# Mutating a minibinder against ribosomal protein uS8

The target is small ribosomal subunit protein uS8 from Brucella canis.

Target sequence: MSVSDPLGDMLTRIRNAVGRKKTKVSTPASKLRARVLDVLQAEGYIRGYTQSEFENGKAEIEIELKYYEGVPVIREITRVSKPGRRVYVSVKSIPQVANGLGISILSTPKGVMADHEAREQNVGGELLCRIF

Starting binder sequence: GEEMKKKVLKAMEELLEMIKKEKDPVKREKLFMIFFELQNILYDLVDNKEFHELIEDTVPFMLSLEERIEYMEKIIKLAQ

Predicted starting complex, target first:
């Protein structure tokens, strides 16, 4: 409930689950978490996720992790902008991840999106995380 | 400390007023970037739980421009 970095918590759960070769991992639901997962799914890093709402009003997300020939598709997933150190980039300053083999995910005025989409839409934003 | 905090807050107040007046979205984004850099400096200088919790609970670009300005006003106020 009182998690100081809810997105960071989700990413840590994914990282730990991938390291243990789990097929699924759960996290509390939020709009930001869901939007980041939408990007991860669209970019092929996860198989998908489902959101369930319980009678007490709490919502959870179950993430289906992705492997190729026994190797996790997500090799690294890293929180970049944090509450104690926010990182904003202009469109021209959006970094490449792993020489283009990975992605960054940004929160922008036009939505949460991957770095290549942010460049295409000519927007900068908060650099949320990077994936390789 | 305290002298650096006052300088940073004064700069943030000036940036906020510039952001309110700026109509060019590209220039406004640059001003916001500077505000975030100054906010990062304040994070270590301010001893106020409410200040830290507000920063921790907020994703600025999921806010409208009006809501971001309100957030920035609250940050400056809580850092006093």
């Amino acid at each position: 409930m009182s998690v100081s970095d809810p997105l960071g918590d989700m990413l840590t759960r994914i990282r730990n689950a991938v390291g243990r070769k789990k097929t699924k991992v759960s996290t509390p639901a939020s709009k930001l978490r869901a939007r980041v997962l939408d990007v991860l799914q669209a970019e092929g890093y996860i198989r998908g996720y489902t959101q369930s709402e319980f009678e007490n009003g709490k919502a959870e997300i179950e993430i289906e992790l992705k492997y190729y020939e026994g190797v996790p598709v997500i090799r690294e997933i890293t929180r970049v902008s944090k509450p104690g150190r926010r990182v904003y980039v202009s469109v021209k300053s959006i970094p490449q991840v792993a020489n283009g083999l990975g992605i960054s995910i940004l929160s922008t005025p036009k939505g949460v999106m991957a770095d290549h989409e942010a460049r295409e839409q000519n927007v900068g934003g908060e650099l949320l995380c990077r994936i390789f | 400390g305290e002298e650096m905090k006052k300088k940073v807050l004064k700069a943030m107040e000036e940036l906020l007023e510039m952001i309110k007046k700026e109509k060019d979205p590209v220039k406004r984004e640059k001003l916001f970037m500077i505000f975030f850099e100054l906010q990062n400096i304040l994070y270590d200088l301010v001893d106020n739980k409410e200040f830290h919790e507000l920063i921790e609970d907020t994703v600025p670009f999921m806010l409208s421009l009006e809501e971001r300005i309100e957030y920035m006003e609250k940050i400056i106020k809580l850092a006093q």

All structures and outcomes here are computed rather than measured, with each effect judged by comparing predicted interfaces.

## In and around the binder's loop after helix 3

The first mutant carries Pro60Glu, in the binder's loop after helix 3. The starting design cannot be placed reliably on the target, so the proline has no assignable contacts. Following Pro60Glu, the binder is predicted to bind about as tightly as the start, which remains the running best. Its placement is still uncertain, leaving no contacts to interpret.

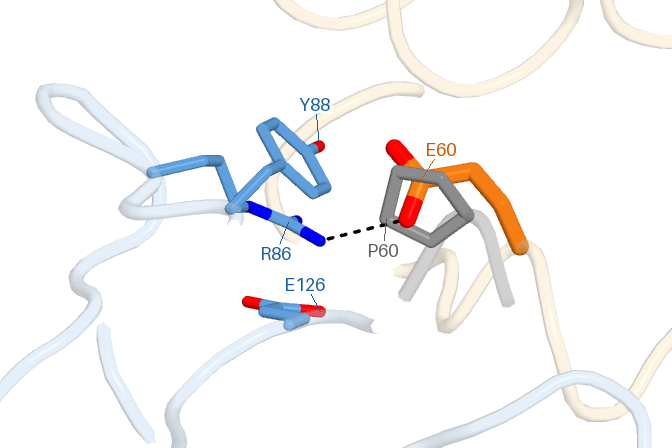
Pro60Glu, with the old side chain in gray, the new one in orange, and target Arg86, Tyr88 and Glu126 in blue. These views use one predicted model apiece and draw its polar contacts as dashes; some don't hold up in repeat predictions, and the text doesn't count them.

Phe61Ser replaces the next loop residue, whose partners are equally uncertain. This mutation impairs predicted binding and is set aside. Serine may offer too little nonpolar surface in place of the ring, but there is no reliable pose to confirm this.

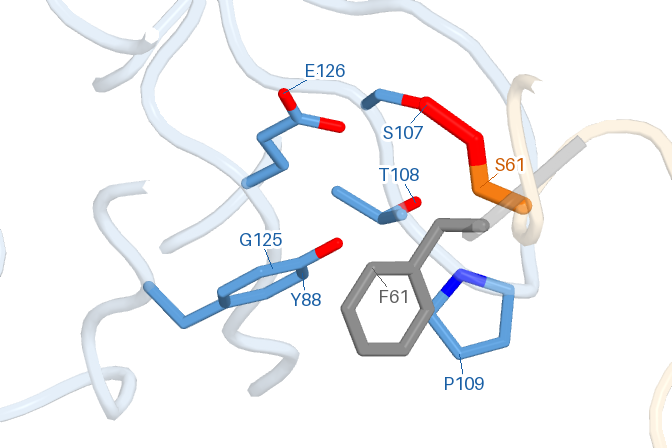
Phe61Ser, shown with target residues including Tyr88, Ser107 and Pro109.

The next mutant combines Glu14Lys in helix 1, Met33Leu in helix 2, Ile55Val in helix 3 and Val59Ala in the loop, all at positions without defined contacts. Computationally, it binds unfavorably compared with the running best. It also lacks a settled pose, and the loss cannot be assigned to any one mutation.

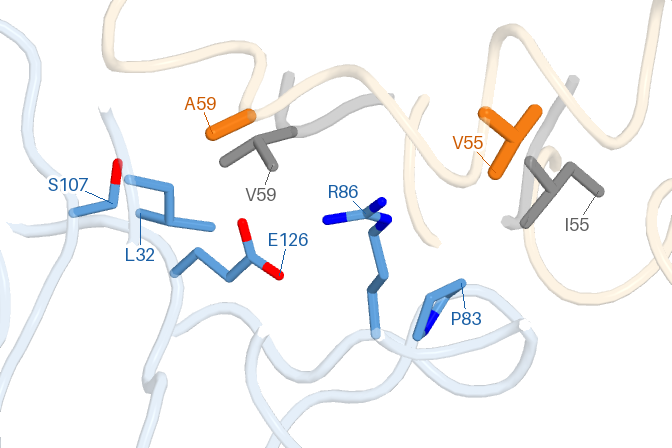
Val59Ala and Ile55Val, shown with target Leu32, Pro83, Arg86, Ser107 and Glu126.

## Positions on helices 2 and 3

Glu29Asn exchanges an acidic residue of helix 2, again without assignable partners, for a shorter, neutral amide. With this mutation, the binder is expected to bind far more tightly, and it becomes the running best. The complex now has a defined pose, in which binder Asn29 rests against Pro109 in a target loop. A plausible reason is that a small amide is easier to shield from water beside a proline ring than a charged carboxylate is.

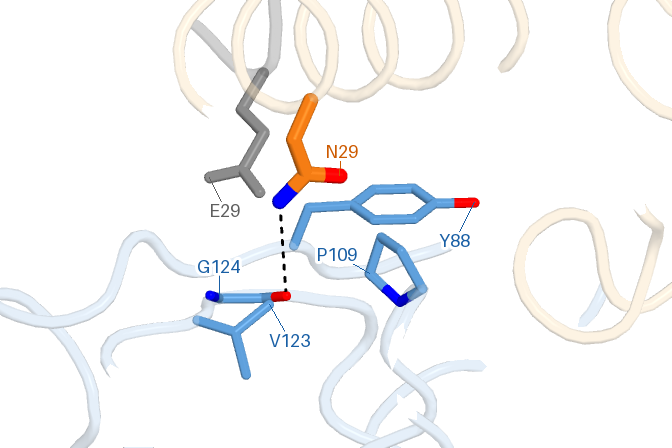
Glu29Asn, shown with target Tyr88, Pro109, Val123 and Gly124.

Ile55Val, made on this new background, trims a helix 3 residue whose backbone hydrogen-bonds to target Arg86. The mutation leaves predicted binding essentially unmoved and is not kept. Val55 retains the hydrogen bond, as is reasonable for a main-chain interaction. Elsewhere, binder Asp57 gains a hydrogen bond to target Ser2, while binder Asp44 loses its salt bridge with target Arg85.

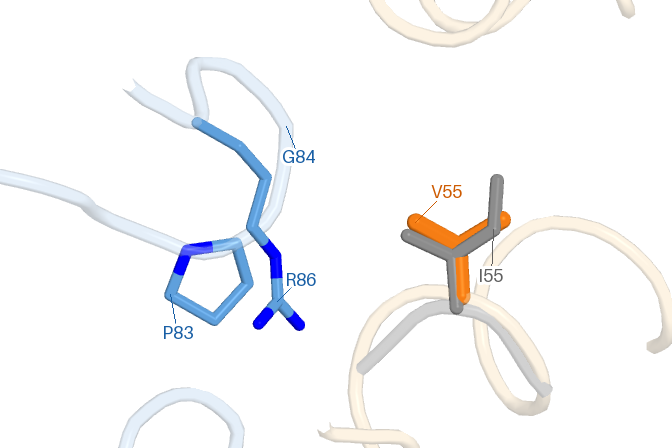
Ile55Val, shown with target Pro83, Gly84 and Arg86.

Ile55Gln puts a polar side chain on that same hydrogen-bonded stretch of backbone. In the calculation, this mutant binds less favorably than the running best. The bond to target Arg86 survives, binder Glu56 meets target Ser4, and the Asp44 salt bridge disappears again. Since the valine mutant loses that bridge at no net cost, a likelier explanation is that position 55 prefers a branched, nonpolar side chain.

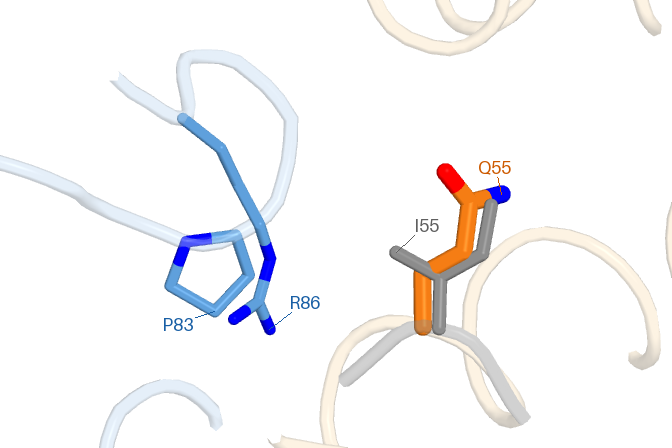
Ile55Gln, shown with target Pro83 and Arg86.

## Aromatic side chains of helix 2

Phe36Tyr adds a hydroxyl to a binder ring that lies against Tyr88, on a target strand. Following this mutation, the binder is predicted to bind far less tightly than the running best. It can no longer be placed with confidence. The site may lack either room or a hydrogen-bond partner for the hydroxyl.

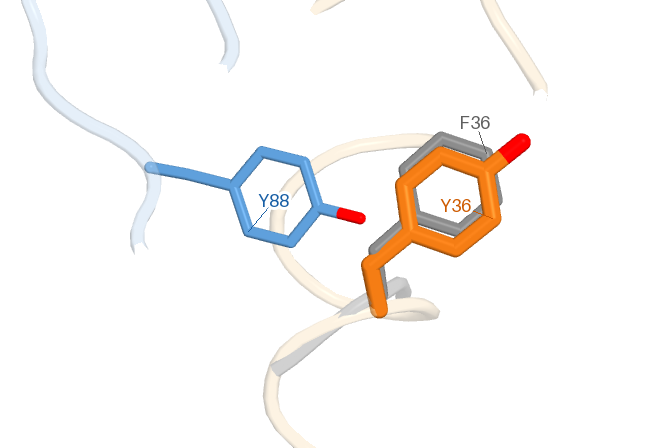
Phe36Tyr, shown with target Tyr88.

Phe36Met instead replaces the ring facing target Tyr88 with a flexible, nonpolar chain. It severely impairs modelled binding, and the defined pose is again lost. Together, the two substitutions suggest that hydrophobicity or aromaticity alone is insufficient, and that the particular shape of phenylalanine matters. Phe36 stays.

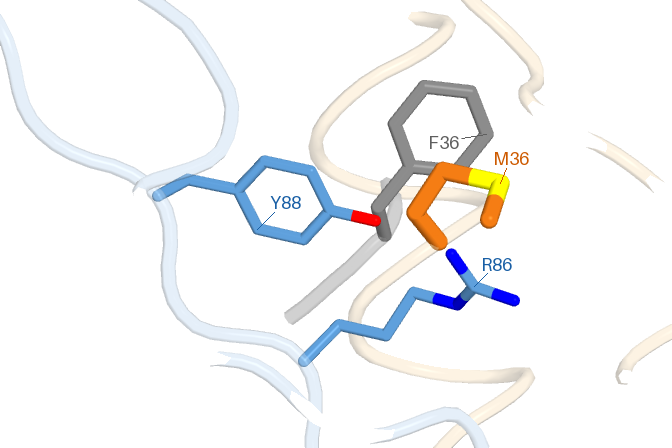
Phe36Met, shown with target Arg86 and Tyr88.

Tyr43Thr shrinks a side chain that covers Gly84 in a target loop. Computationally, the mutant binds unfavorably compared with the running best. Thr43 only grazes target Pro83 and Gly84, probably because it is too short to cover the backbone that a glycine leaves exposed. Other contacts shift too: binder Asn29 leaves target Pro109, the Asp44 salt bridge breaks, and binder Glu56 moves from target Pro83 to Ser4. New contacts from binder Ile55 and Met62 to target Pro83 and Val112, respectively, do not compensate.

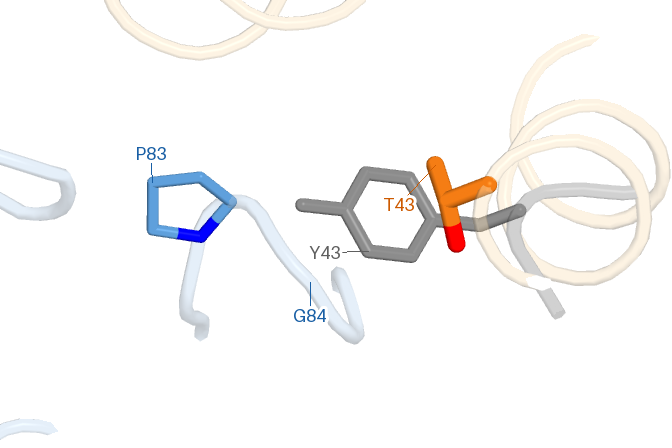
Tyr43Thr, shown with target Pro83 and Gly84.

## The binding face and its surroundings

Leu9Ile in helix 1, Met33Leu and Ile34Glu in helix 2, and Glu56Asp in helix 3 come together. Beforehand, binder Met33 touches target Tyr88 and Gly125, binder Glu56 touches target Pro83, and the other two make no consistent target contact. With these mutations, the binder is expected to bind more tightly, and all four enter the running best.

Leu33 keeps the methionine's partners and adds target Ser90 and Gly124. Asp56 stays against target Pro83, hydrogen-bonds to the backbone of Gly84, and bonds to Arg86 through its own backbone. Ile9 and Glu34 still have no regular partners, and target Arg85 loses its contacts with binder Asn40 and Asp44. The branched leucine may fit its patch more closely, and the shorter aspartate may suit the loop's backbone, but neither effect is isolated.

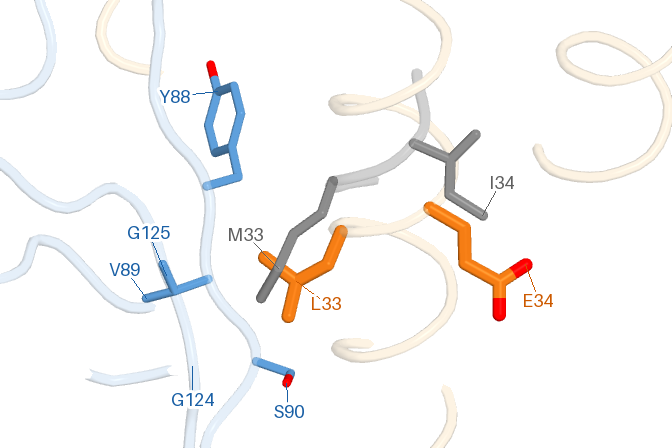
Met33Leu and Ile34Glu, shown with target Tyr88, Val89, Ser90, Gly124 and Gly125.

Another mutant joins Asp57Asn in helix 3 and Val59Ala in the loop with Lys74Arg and Ala79Gly in helix 4. Binder Asp57 brushes target Arg86, binder Val59 lightly touches target Leu32, Arg86, Ser107 and Glu126, and the helix 4 pair has no lasting target contact. The combination weakens predicted binding and is dropped. Asn57 still brushes Arg86, Ala59 reaches only Glu126, and binder Pro60 settles against target Tyr88. Poorer filling by alanine or helix destabilization by glycine could be responsible, though this mutant cannot separate them.

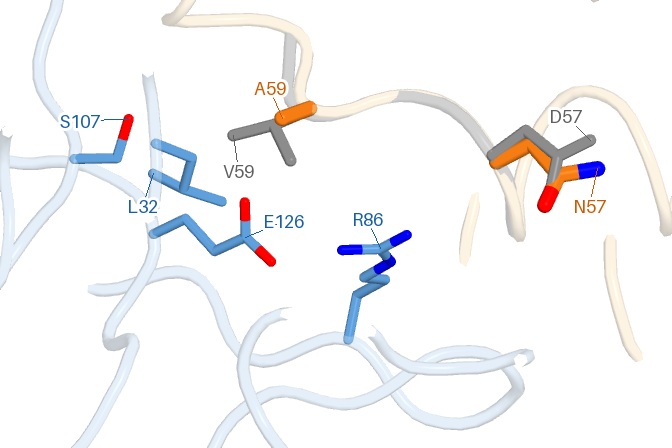
Val59Ala and Asp57Asn, shown with target Leu32, Arg86, Ser107 and Glu126.

Ile55Val is now tested beside Asp56, where the isoleucine's backbone still bonds to target Arg86. In the calculation, it binds comparably to the running best, which keeps Ile55. This time Val55 makes only glancing contact with Arg86, suggesting that this hydrogen bond is dispensable here.

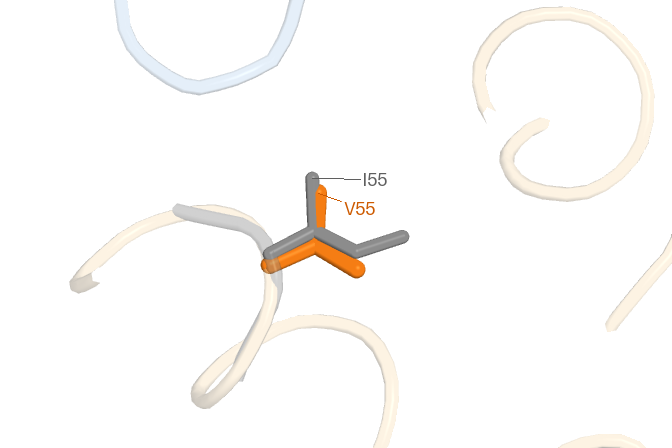
Ile55Val, with no target residue near enough to be drawn.

Phe32Glu places a charge on helix 2, replacing a ring that has no persistent contact with the target. Following this mutation, the binder is predicted to bind more tightly, and it becomes the running best. Glu32 only skims target Pro109, so contacts do not explain the gain. A polar residue may simply suit the edge of the interface better.

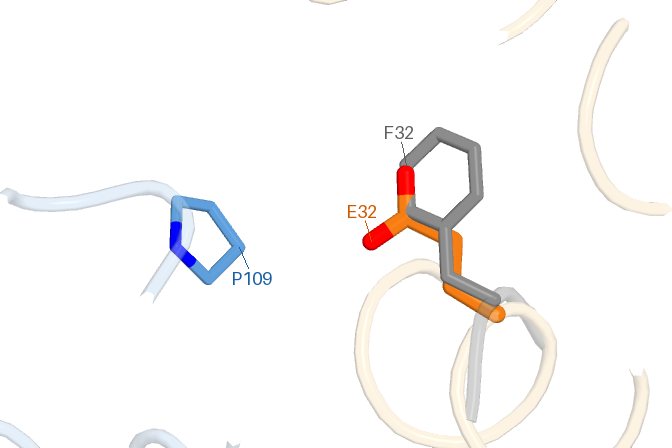
Phe32Glu, shown with target Pro109.

## The patch around target Tyr88 and Pro109

The next mutant combines Asn29Glu, Leu33Met and Asp44Glu in helix 2 with Tyr71Phe in helix 4. In the running best, Asn29 lies against target Pro109 and hydrogen-bonds to the backbone of Gly124, while Leu33 contacts target Tyr88, Ser90, Gly124 and Gly125. Binder Asp44 and Tyr71 have no regular target partners. Computationally, this mutant binds far less favorably and is discarded. It has no dependable pose. The return of Glu29 is the leading suspect, given the effect of Glu29Asn alone, although the other mutations may contribute.

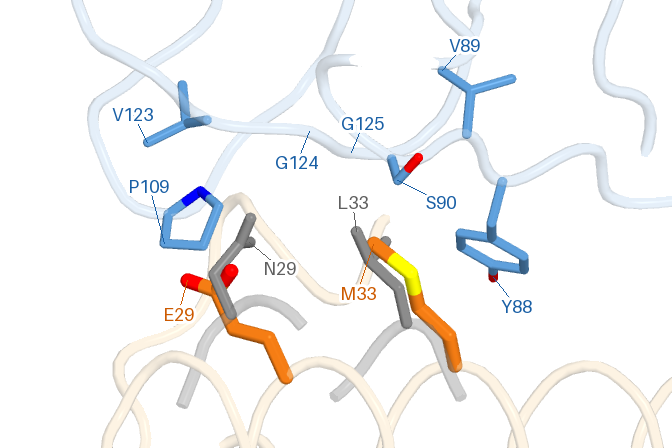
Leu33Met and Asn29Glu, shown with target residues including Tyr88, Ser90, Pro109 and Gly124.

Phe36Gln, Gln39Met and Asp44Trp in helix 2 are combined with Phe61His in the loop. Binder Phe36 rests on target Tyr88, which Gln39 only grazes, and Asp44 has no stable target contact. Binder Phe61 nestles among target Tyr88, Ser107, Thr108, Pro109 and Gly125. This set greatly impairs predicted binding and is not kept. The pose becomes uncertain, plausibly because both phenylalanines give way to more polar residues. That reading fits the single mutants at positions 36 and 61, but the loss cannot be apportioned.

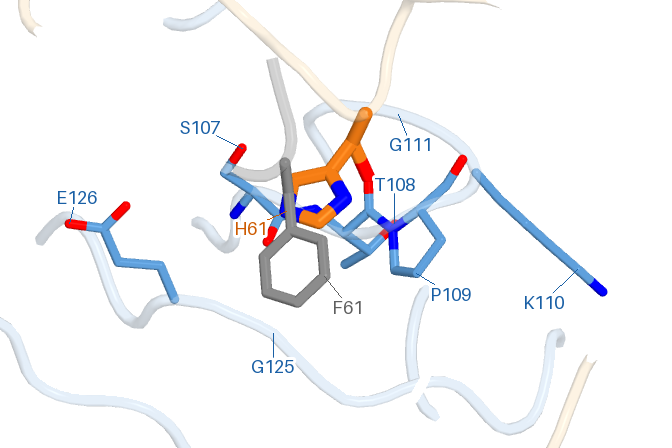
Phe61His, shown with target residues including Ser107, Thr108, Pro109 and Gly125.

## The interface as a whole

The best design carries Leu9Ile, Glu29Asn, Phe32Glu, Met33Leu, Ile34Glu and Glu56Asp. It has a confidently modelled interface and is predicted to bind far better than the start.

Final binder sequence: GEEMKKKVIKAMEELLEMIKKEKDPVKRNKLELEFFELQNILYDLVDNKEFHELIDDTVPFMLSLEERIEYMEKIIKLAQ

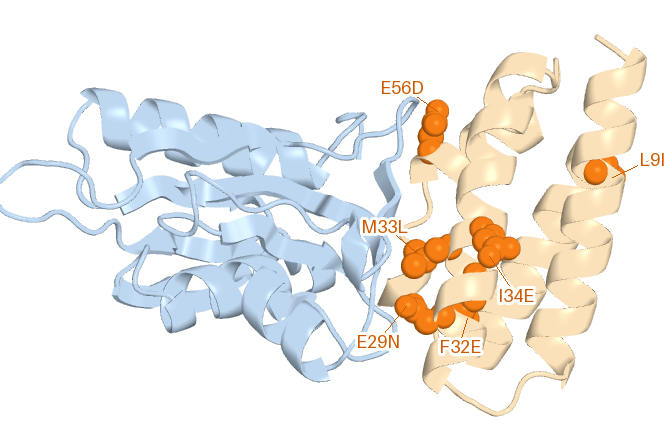
The final complex, with the target in pale blue, the binder in pale orange, and side chains that differ from the start as orange spheres.

The predictions favor a nonpolar cluster around target Tyr88, formed by binder Phe36, Phe61 and Leu33, although the evidence for leucine comes from a combined mutant. Beside it, they favor a small, neutral asparagine at binder position 29, meeting target Pro109 and the Gly124 backbone. At the margin, binder position 32 does better with glutamate than with phenylalanine.

Along the target loop from Pro83 to Arg86, the favored design offers a broad tyrosine ring at position 43, isoleucine or valine at 55, and a short aspartate at 56, the last also tested only in combination. Binder Asn40 and Thr58 add hydrogen bonds to target Arg86, and binder Met62 lies against target Lys31 and Leu32, but alternatives at these three positions are untested.

The predictions disfavor glutamate at binder position 29, tyrosine or methionine at 36, threonine at 43, glutamine at 55 and serine at 61. Position 36 appears especially exacting, since even one added hydroxyl brings a large loss in predicted binding.